Scientist: A loop histidine of the target stands out at this site, ringed by a tyrosine, a leucine and a phenylalanine of the nanobody. The target is "Transcriptional regulatory protein, C terminal" from Eubacteriales, possibly a single domain of it.

The target sequence is: MNPIINRKQDILYKDLAVDLTAHRVSRAGHELLLTPREFALLAVLVTHCDTALSRSQLLEAAWGYAFIGESRTVDVHINRLRRKLGLQNDIQTVYKVGYRLNSAN

The starting nanobody is: QLQLVESGGGLVQPGGSLRLSCEASGFAVSEAISYWYRQAPGKQRELVAFILKIGSTGYADSVKGRFTISRDNAKNTVYLQMNSLRPEDTAIYYCVTLRTIGLSFNMYWGKGTPVTVSS

This is the structural model for those sequences.
Amino acid sequence: MNPIINRKQDILYKDLAVDLTAHRVSRAGHELLLTPREFALLAVLVTHCDTALSRSQLLEAAWGYAFIGESRTVDVHINRLRRKLGLQNDIQTVYKVGYRLNSAN
Amino acid sequence: QLQLVESGGGLVQPGGSLRLSCEASGFAVSEAISYWYRQAPGKQRELVAFILKIGSTGYADSVKGRFTISRDNAKNTVYLQMNSLRPEDTAIYYCVTLRTIGLSFNMYWGKGTPVTVSS
């Protein structure tokens, strides 16, 4: 039984490297600039790949439960991630459910 | 130090059940998002189930209706109840947590517990 060491944690999603420790995302070694909330939303999406998350789940996971705001804030940030990271075909709107980051296609 | 200790894996026949346990130490599971991931030989790791800090859950389509993630905050333990097991569920199952410290994200992985579903 080995302890878990809190080290640099990179999640690879297609050609993106998501560094959860440094709060950075890069493509081919070049950093892509996100606001803290944009990065938090990305981190939630890549750790829940291929599972749909409702807007309320995304608010809780990326903004925290104490956040008092509208679910449209999620939509705005999803659209920003799609544009900034070129994920228009990867972040799927799931009708009447929320959003899903797809690993395939 | 932070630790995740999985147990409950083993060999089981198709249609059988197993309950995986993940005991955490060094942090409270109620303050983290908890996951079960699995990795079959020759395949990429895939998310199986998650439970958010408030207790909201979600599942991969391949396990919906068969697997249940749960959490016992008093025992600081996350569970995966696996029913109606199939050979394609054969994998190493990892307990994973994502803790938020301010805006920093810290992800911890257990060592994994093997599950083999075979006749």
């Amino acid at each position: 039984m080995n302890p878990i060491i809190n080290r640099k944690q990179d999640i690879l999603y297609k050609d993106l490297a998501v560094d959860l420790t440094a709060h950075r995302v890069s493509r081919a070694g070049h950093e892509l600039l996100l606001t803290p909330r944009e990065f938090a939303l990305l981190a939630v999406l890549v750790t829940h790949c291929d599972t749909a998350l409702s807007r309320s789940q995304l608010l809780e996971a990326a903004w925290g439960y104490a956040f008092i705001g509208e679910s449209r804030t999620v939509d705005v940030h999803i659209n920003r991630l799609r544009r900034k990271l070129g994920l228009q075909n990867d972040i799927q709107t799931v009708y009447k459910v929320g959003y899903r980051l797809n690993s395939a296609n | 130090q932070l630790q995740l200790v999985e147990s409950g894996g083993g060999l089981v026949q198709p249609g059988g059940s197993l309950r995986l346990s993940c005991e955490a130490s060094g942090f409270a599971v109620s303050e983290a998002i908890s996951y079960w991931y699995r990795q079959a030989p020759g395949k990429q790791r895939e998310l199986v189930a998650f439970i958010l800090k408030i207790g909201s859950t979600g599942y991969a389509d391949s396990v919906k209706g068969r697997f249940t993630i749960s959490r016992d905050n008093a025992k600081n333990t996350v569970y995966l109840q696996m029913n109606s097991l199939r050979p394609e569920d054969t994998a190493i199952y990892y307990c994973v947590t994502l803790r938020t410290i301010g805006l920093s994200f810290n992800m911890y992985w257990g060592k994994g517990t093997p599950v083999t579903v075979s006749s």

Colleague: Every structure and binding effect here is inferred by computation, and none is measured. Numbering runs sequentially along each chain, without an antibody scheme. Each mutant is compared with the baseline, the best design so far.

Scientist: The nanobody's F105, in CDR3, rests against target L20, F39, A40 and A43. What does F105T do?

Colleague: Predicted affinity decreases sharply, and the mutant has no reliable placement on the target. Threonine is probably too small and polar to cover this hydrophobic patch.

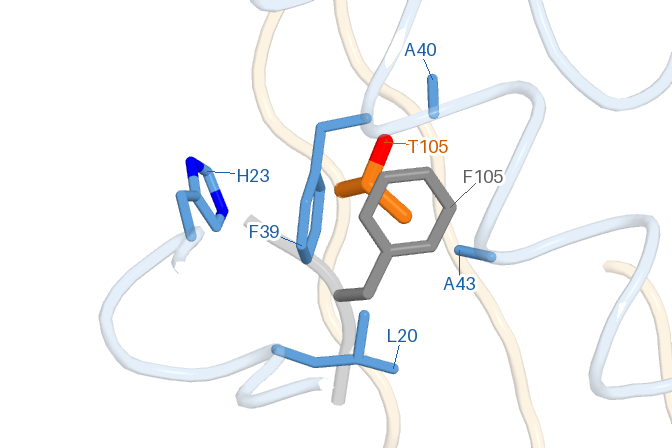
F105T is shown with target L20, F39, A40 and A43, with the old side chain gray, the new one orange and target residues blue. Throughout, dashed lines are the polar contacts of just the one model drawn; only those that persist from model to model count as bonds in the text.

Scientist: Nearby, the binder's M107 lies against target L20 and T47. How does M107T fare?

Colleague: It comes out far behind in the prediction, with the docking left uncertain. A short, polar side chain likely cannot supply methionine's nonpolar reach.

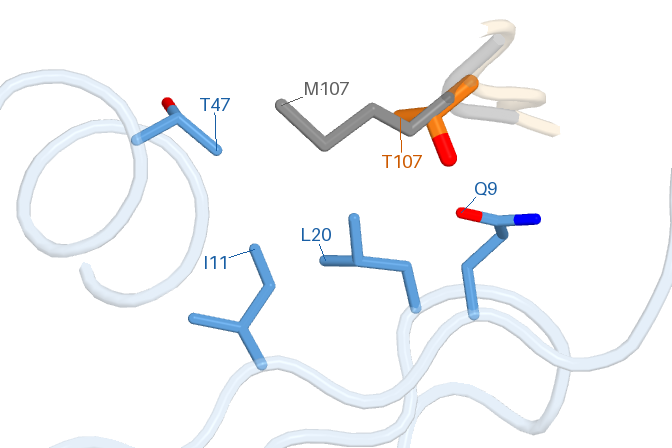
M107T is overlaid on the baseline's pose, beside target Q9, I11, L20 and T47.

Scientist: S56 in CDR2 hydrogen-bonds to target Q57. What about S56P?

Colleague: That replacement is computed to be strongly unfavorable, and no trustworthy complex emerges. Proline removes the hydroxyl and constrains the backbone, either of which could unsettle this loop.

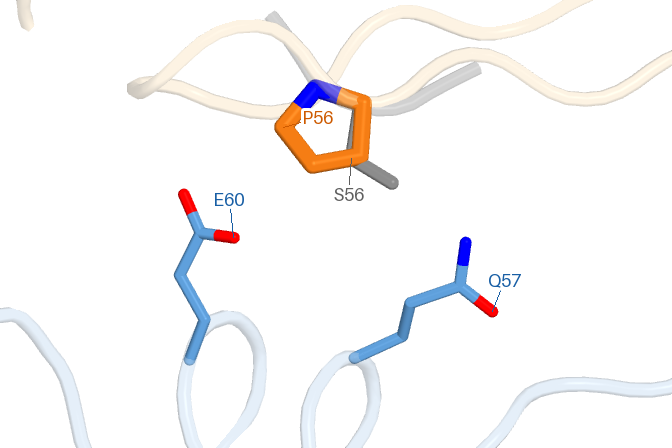
S56P appears with target Q57 and E60.

Scientist: I33 in CDR1 only grazes target H48 and A61. What happens with I33W?

Colleague: There is a large decrease in predicted affinity, and the binding arrangement becomes unclear. A light contact need not mean spare room, and tryptophan may simply be too bulky.

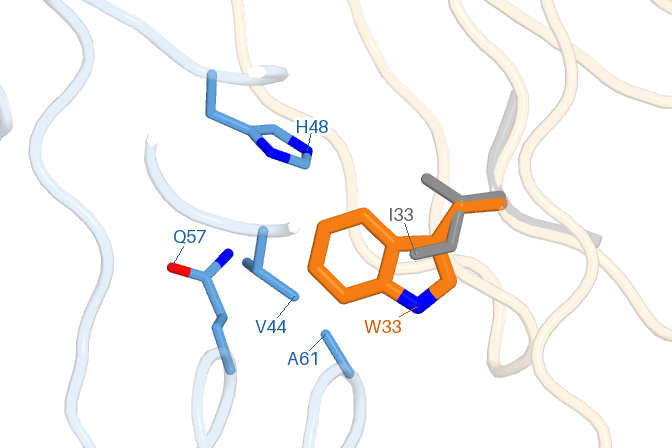
I33W is drawn among target V44, H48, Q57 and A61.

Scientist: Take K53H with S56W. In CDR2, K53 brushes target E60, while S56 has its hydrogen bond to target Q57.

Colleague: The pair falls far behind in the prediction, without a dependable pose. Trading the small serine for a large ring is a plausible cause, though K53H may contribute.

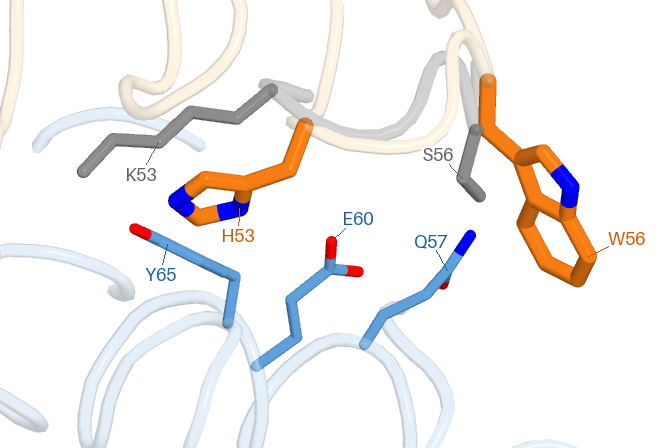
K53H and S56W are shown near target Q57, E60 and Y65.

Scientist: And T57H with M107L? The binder's T57, in CDR2, just reaches target Q57, and its M107 leans on target L20 and T47.

Colleague: Predicted affinity increases, so both replacements enter the baseline. L107 nestles against target I11 and L20, and its backbone hydrogen-bonds to target Q9. H57 still only skims target Q57. Elsewhere, the binder's K53 gains a backbone hydrogen bond to target E60, while its Y108 leaves target N6. Leucine may suit the nonpolar patch well, but this mutant alone cannot divide the credit.

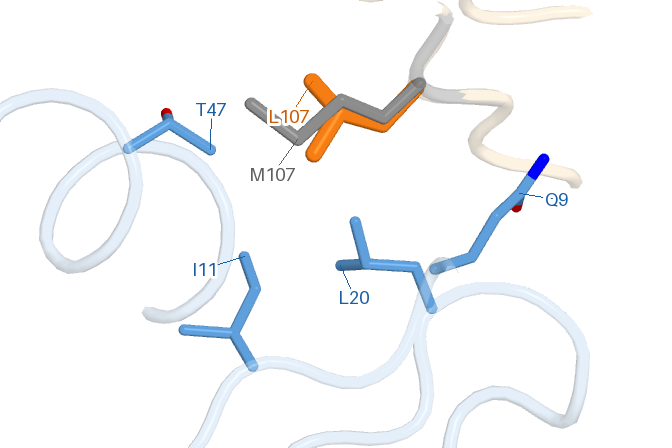
M107L appears with target Q9, I11, L20 and T47.

Scientist: L103 in CDR3 hydrogen-bonds through its backbone to target H23. What does L103G do?

Colleague: It comes out ahead in the prediction and is carried forward. The bond to H23 survives, since it needs no side chain, and the binder's I33 now leans on target H48. Glycine may let the loop settle with less strain.

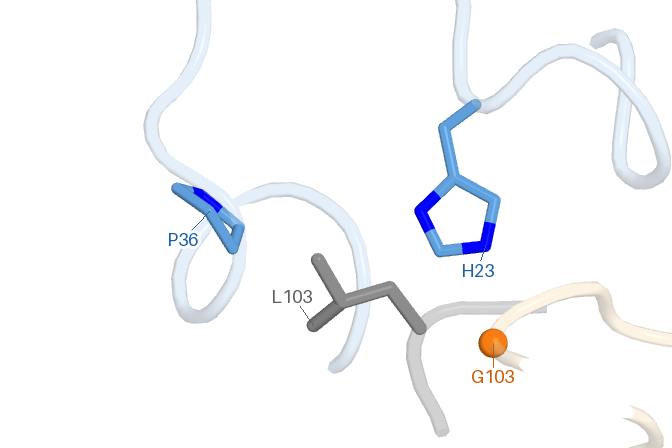
L103G is shown beside target H23 and P36.

Scientist: Its neighbor S104 hydrogen-bonds to the backbone of target T21. How about S104Y?

Colleague: Predicted affinity decreases greatly. The tyrosine makes only glancing contact with target T21 and H23, and the hydrogen bond is gone. Serine probably holds its hydroxyl at a distance that tyrosine overshoots.

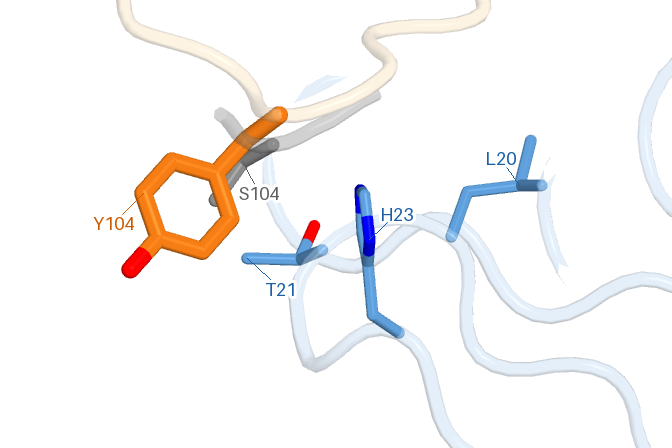
S104Y is drawn with target L20, T21 and H23.

Scientist: Consider Y35E with S56H. Y35 in CDR1 hydrogen-bonds to target T47 and lies against T47 and H48, while the binder's S56 bonds to target Q57.

Colleague: Together they are computed to be highly unfavorable, and the nanobody cannot be placed with confidence. A charge in place of the ring could be costly, as could losing the serine.

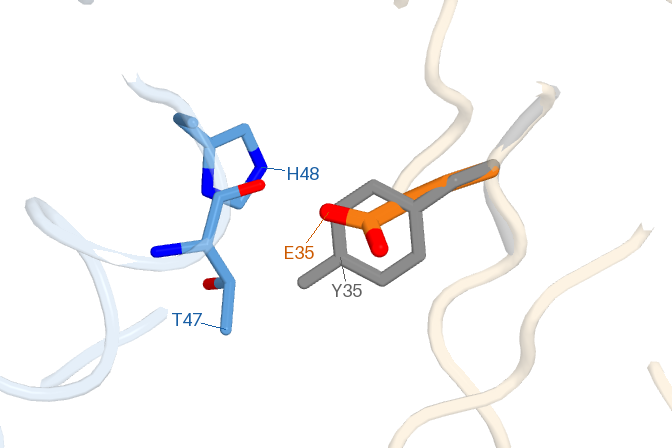
Y35E is superimposed on the baseline's pose, near target T47 and H48.

Scientist: How does L98F with G103R compare? In CDR3, L98 grazes target L20 and T47, and the backbone of G103 hydrogen-bonds to target H23.

Colleague: Predicted affinity decreases by a wide margin. F98 presses on target A43 and T47, and R103 keeps the backbone bond, but the binder's I33 loses its contact with target H48. Crowding at 98 or lost flexibility at 103 could explain it.

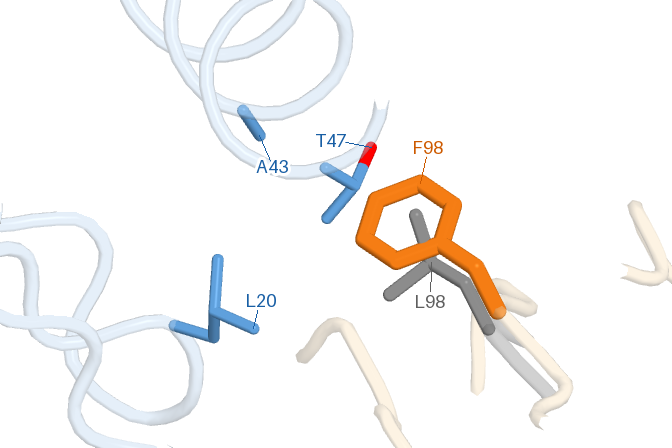
L98F appears with target L20, A43 and T47.

Scientist: What of Y35L with Y59T? The binder's Y35 meets target T47 and H48 as before, and its Y59, in CDR2, scarcely reaches target T51.

Colleague: This mutant lands far behind in the prediction, with no credible docking. Leucine offers neither a ring nor a side-chain hydrogen bond, which may matter, but Y59T could share the blame.

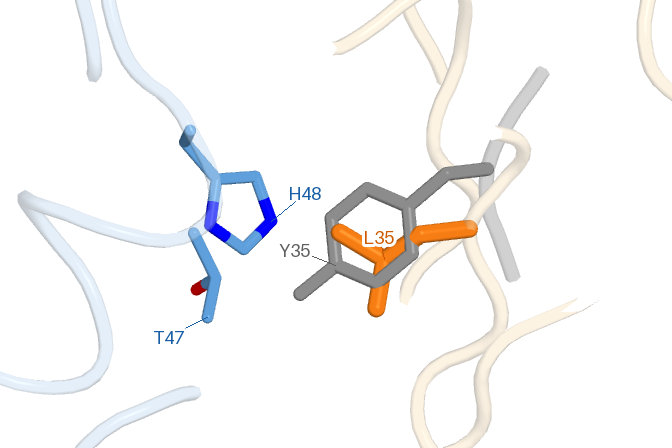
Y35L is shown with target T47 and H48.

Scientist: And Y35H with I54S? Y35 has those same contacts. I54 in CDR2 rests on target E60 and Y65, with a backbone hydrogen bond to E60.

Colleague: The combination is computed to be favorable and becomes the baseline. H35 lies against target H48 and hydrogen-bonds to it, in place of the bond to T47. S54 keeps the backbone bond to E60 and adds one from its hydroxyl. The binder's H57 gains a backbone bond to target Q57, while its I33 slips off H48. Better polar pairing is a likely reason, though neither replacement is isolated.

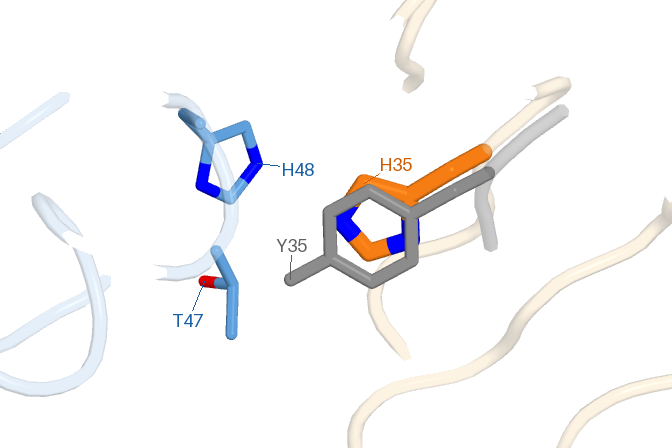
Y35H is drawn beside target T47 and H48.

Scientist: The binder's I33 now sits against target A61. What does I33R do?

Colleague: Predicted affinity decreases steeply. Arginine still touches A61, but the binder's L107 loses a contact it has with target T47 in the baseline. The contacts explain little, although this result and tryptophan's together suggest limited room here.

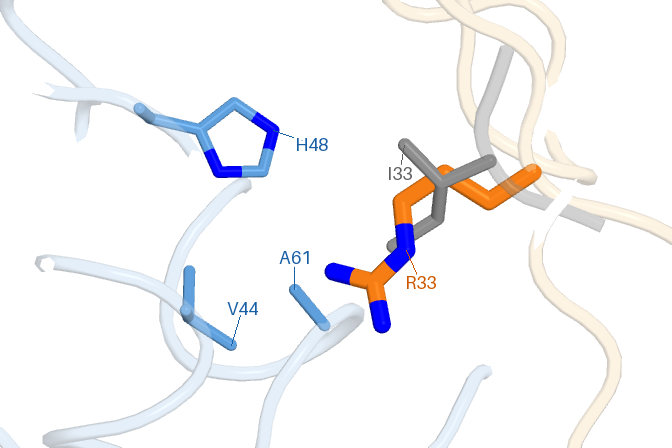
I33R appears among target V44, H48 and A61.

Scientist: The backbone of the binder's H57 bonds to target Q57. What if H57T restores the threonine?

Colleague: Predicted affinity is essentially unchanged, and the baseline keeps H57. Threonine makes the same backbone bond, so the side chain seems to matter little. That points to M107L as the useful half of the earlier pair, although the background has since changed.

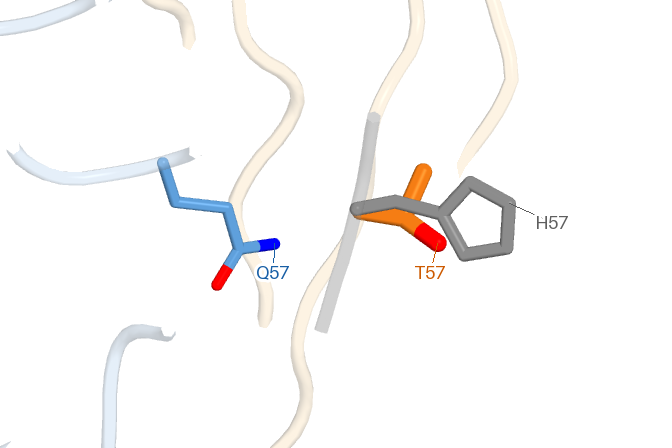
H57T is shown next to target Q57.

Scientist: How about F50Y with L98I? F50 in CDR2 contacts target H48, T51, L53 and Q57, and L98 in CDR3 touches target T47.

Colleague: That mutant comes out behind in the prediction. Y50 hydrogen-bonds to target Q57 and the backbone of A52, but loses T51. I98 still meets T47, and the binder's W109 picks up target P3. The new bonds may not repay the cost of taking a hydroxyl out of water, or isoleucine's branching may fit less well.

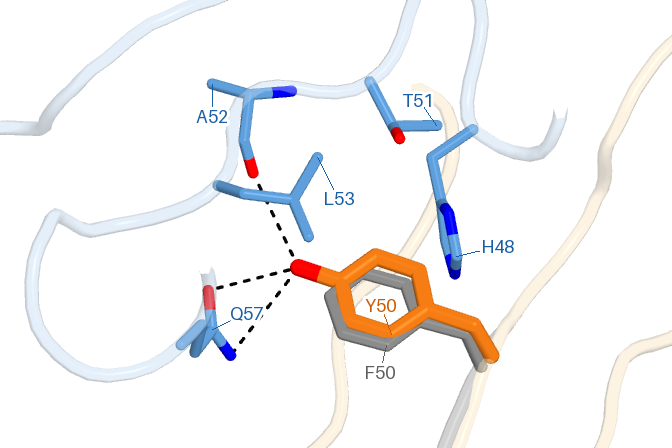
F50Y is drawn with target H48, T51, A52, L53 and Q57.

Scientist: And H35L with S54W? The binder's H35 touches and hydrogen-bonds to target H48, while its S54 bonds to target E60 through backbone and hydroxyl.

Colleague: A large decrease in predicted affinity follows, and the pose is unresolved. Both replacements remove a side chain that pairs with the target, and tryptophan adds bulk, so either could be responsible.

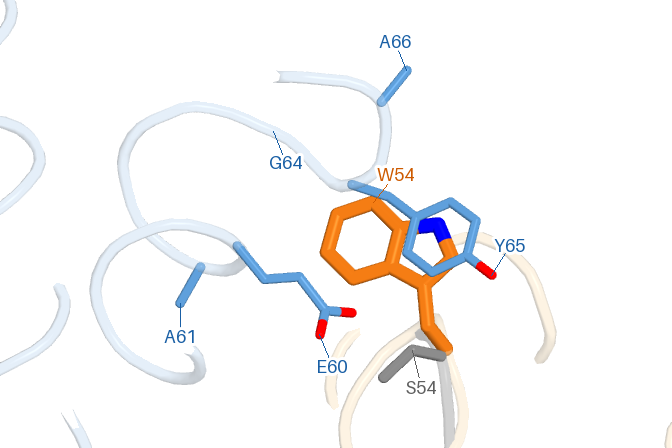
S54W is overlaid on the baseline's pose, near target E60, A61, G64, Y65 and A66.

Scientist: Which design ranks highest overall?

Colleague: The one carrying Y35H, I54S, T57H, L103G and M107L. It comes out far ahead of the start in the prediction, with a confidently modelled interface.

Its sequence is: QLQLVESGGGLVQPGGSLRLSCEASGFAVSEAISHWYRQAPGKQRELVAFILKSGSHGYADSVKGRFTISRDNAKNTVYLQMNSLRPEDTAIYYCVTLRTIGGSFNLYWGKGTPVTVSS

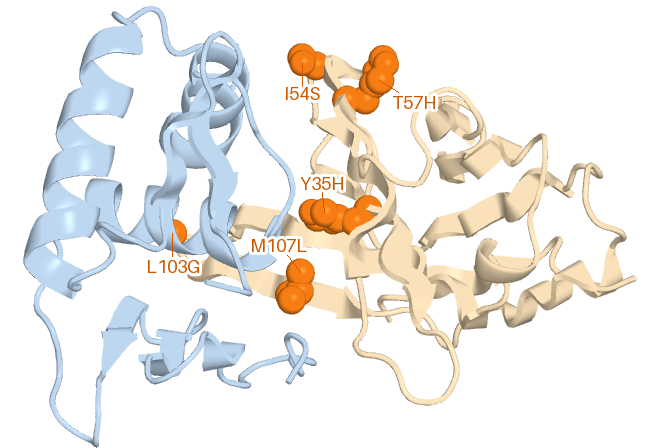
The whole final complex shows the target in pale blue and the binder in pale orange, with side chains that differ from the start as orange spheres.

Scientist: So what does this target want?

Colleague: The predictions favor hydrophobic side chains in CDR3, with phenylalanine at 105 over target L20, F39, A40 and A43, and leucine at 107 beside target I11 and L20. Around target T47 and H48, they favor a hydrogen-bonding ring at binder position 35, supported by the binder's Y37, L47, F50 and L98. Small residues suit several loop positions: serines at 54, 56 and 104 face target E60, Q57 and T21, and glycine at 103 reaches target H23 through its backbone. Binder position 57 accepts histidine or threonine. The predictions disfavor threonine at 105 or 107, larger residues at 33, proline at 56, and exchanging those serines for aromatic rings, though the evidence at 35 and 54, and for aromatic rings at 56, comes only from paired replacements.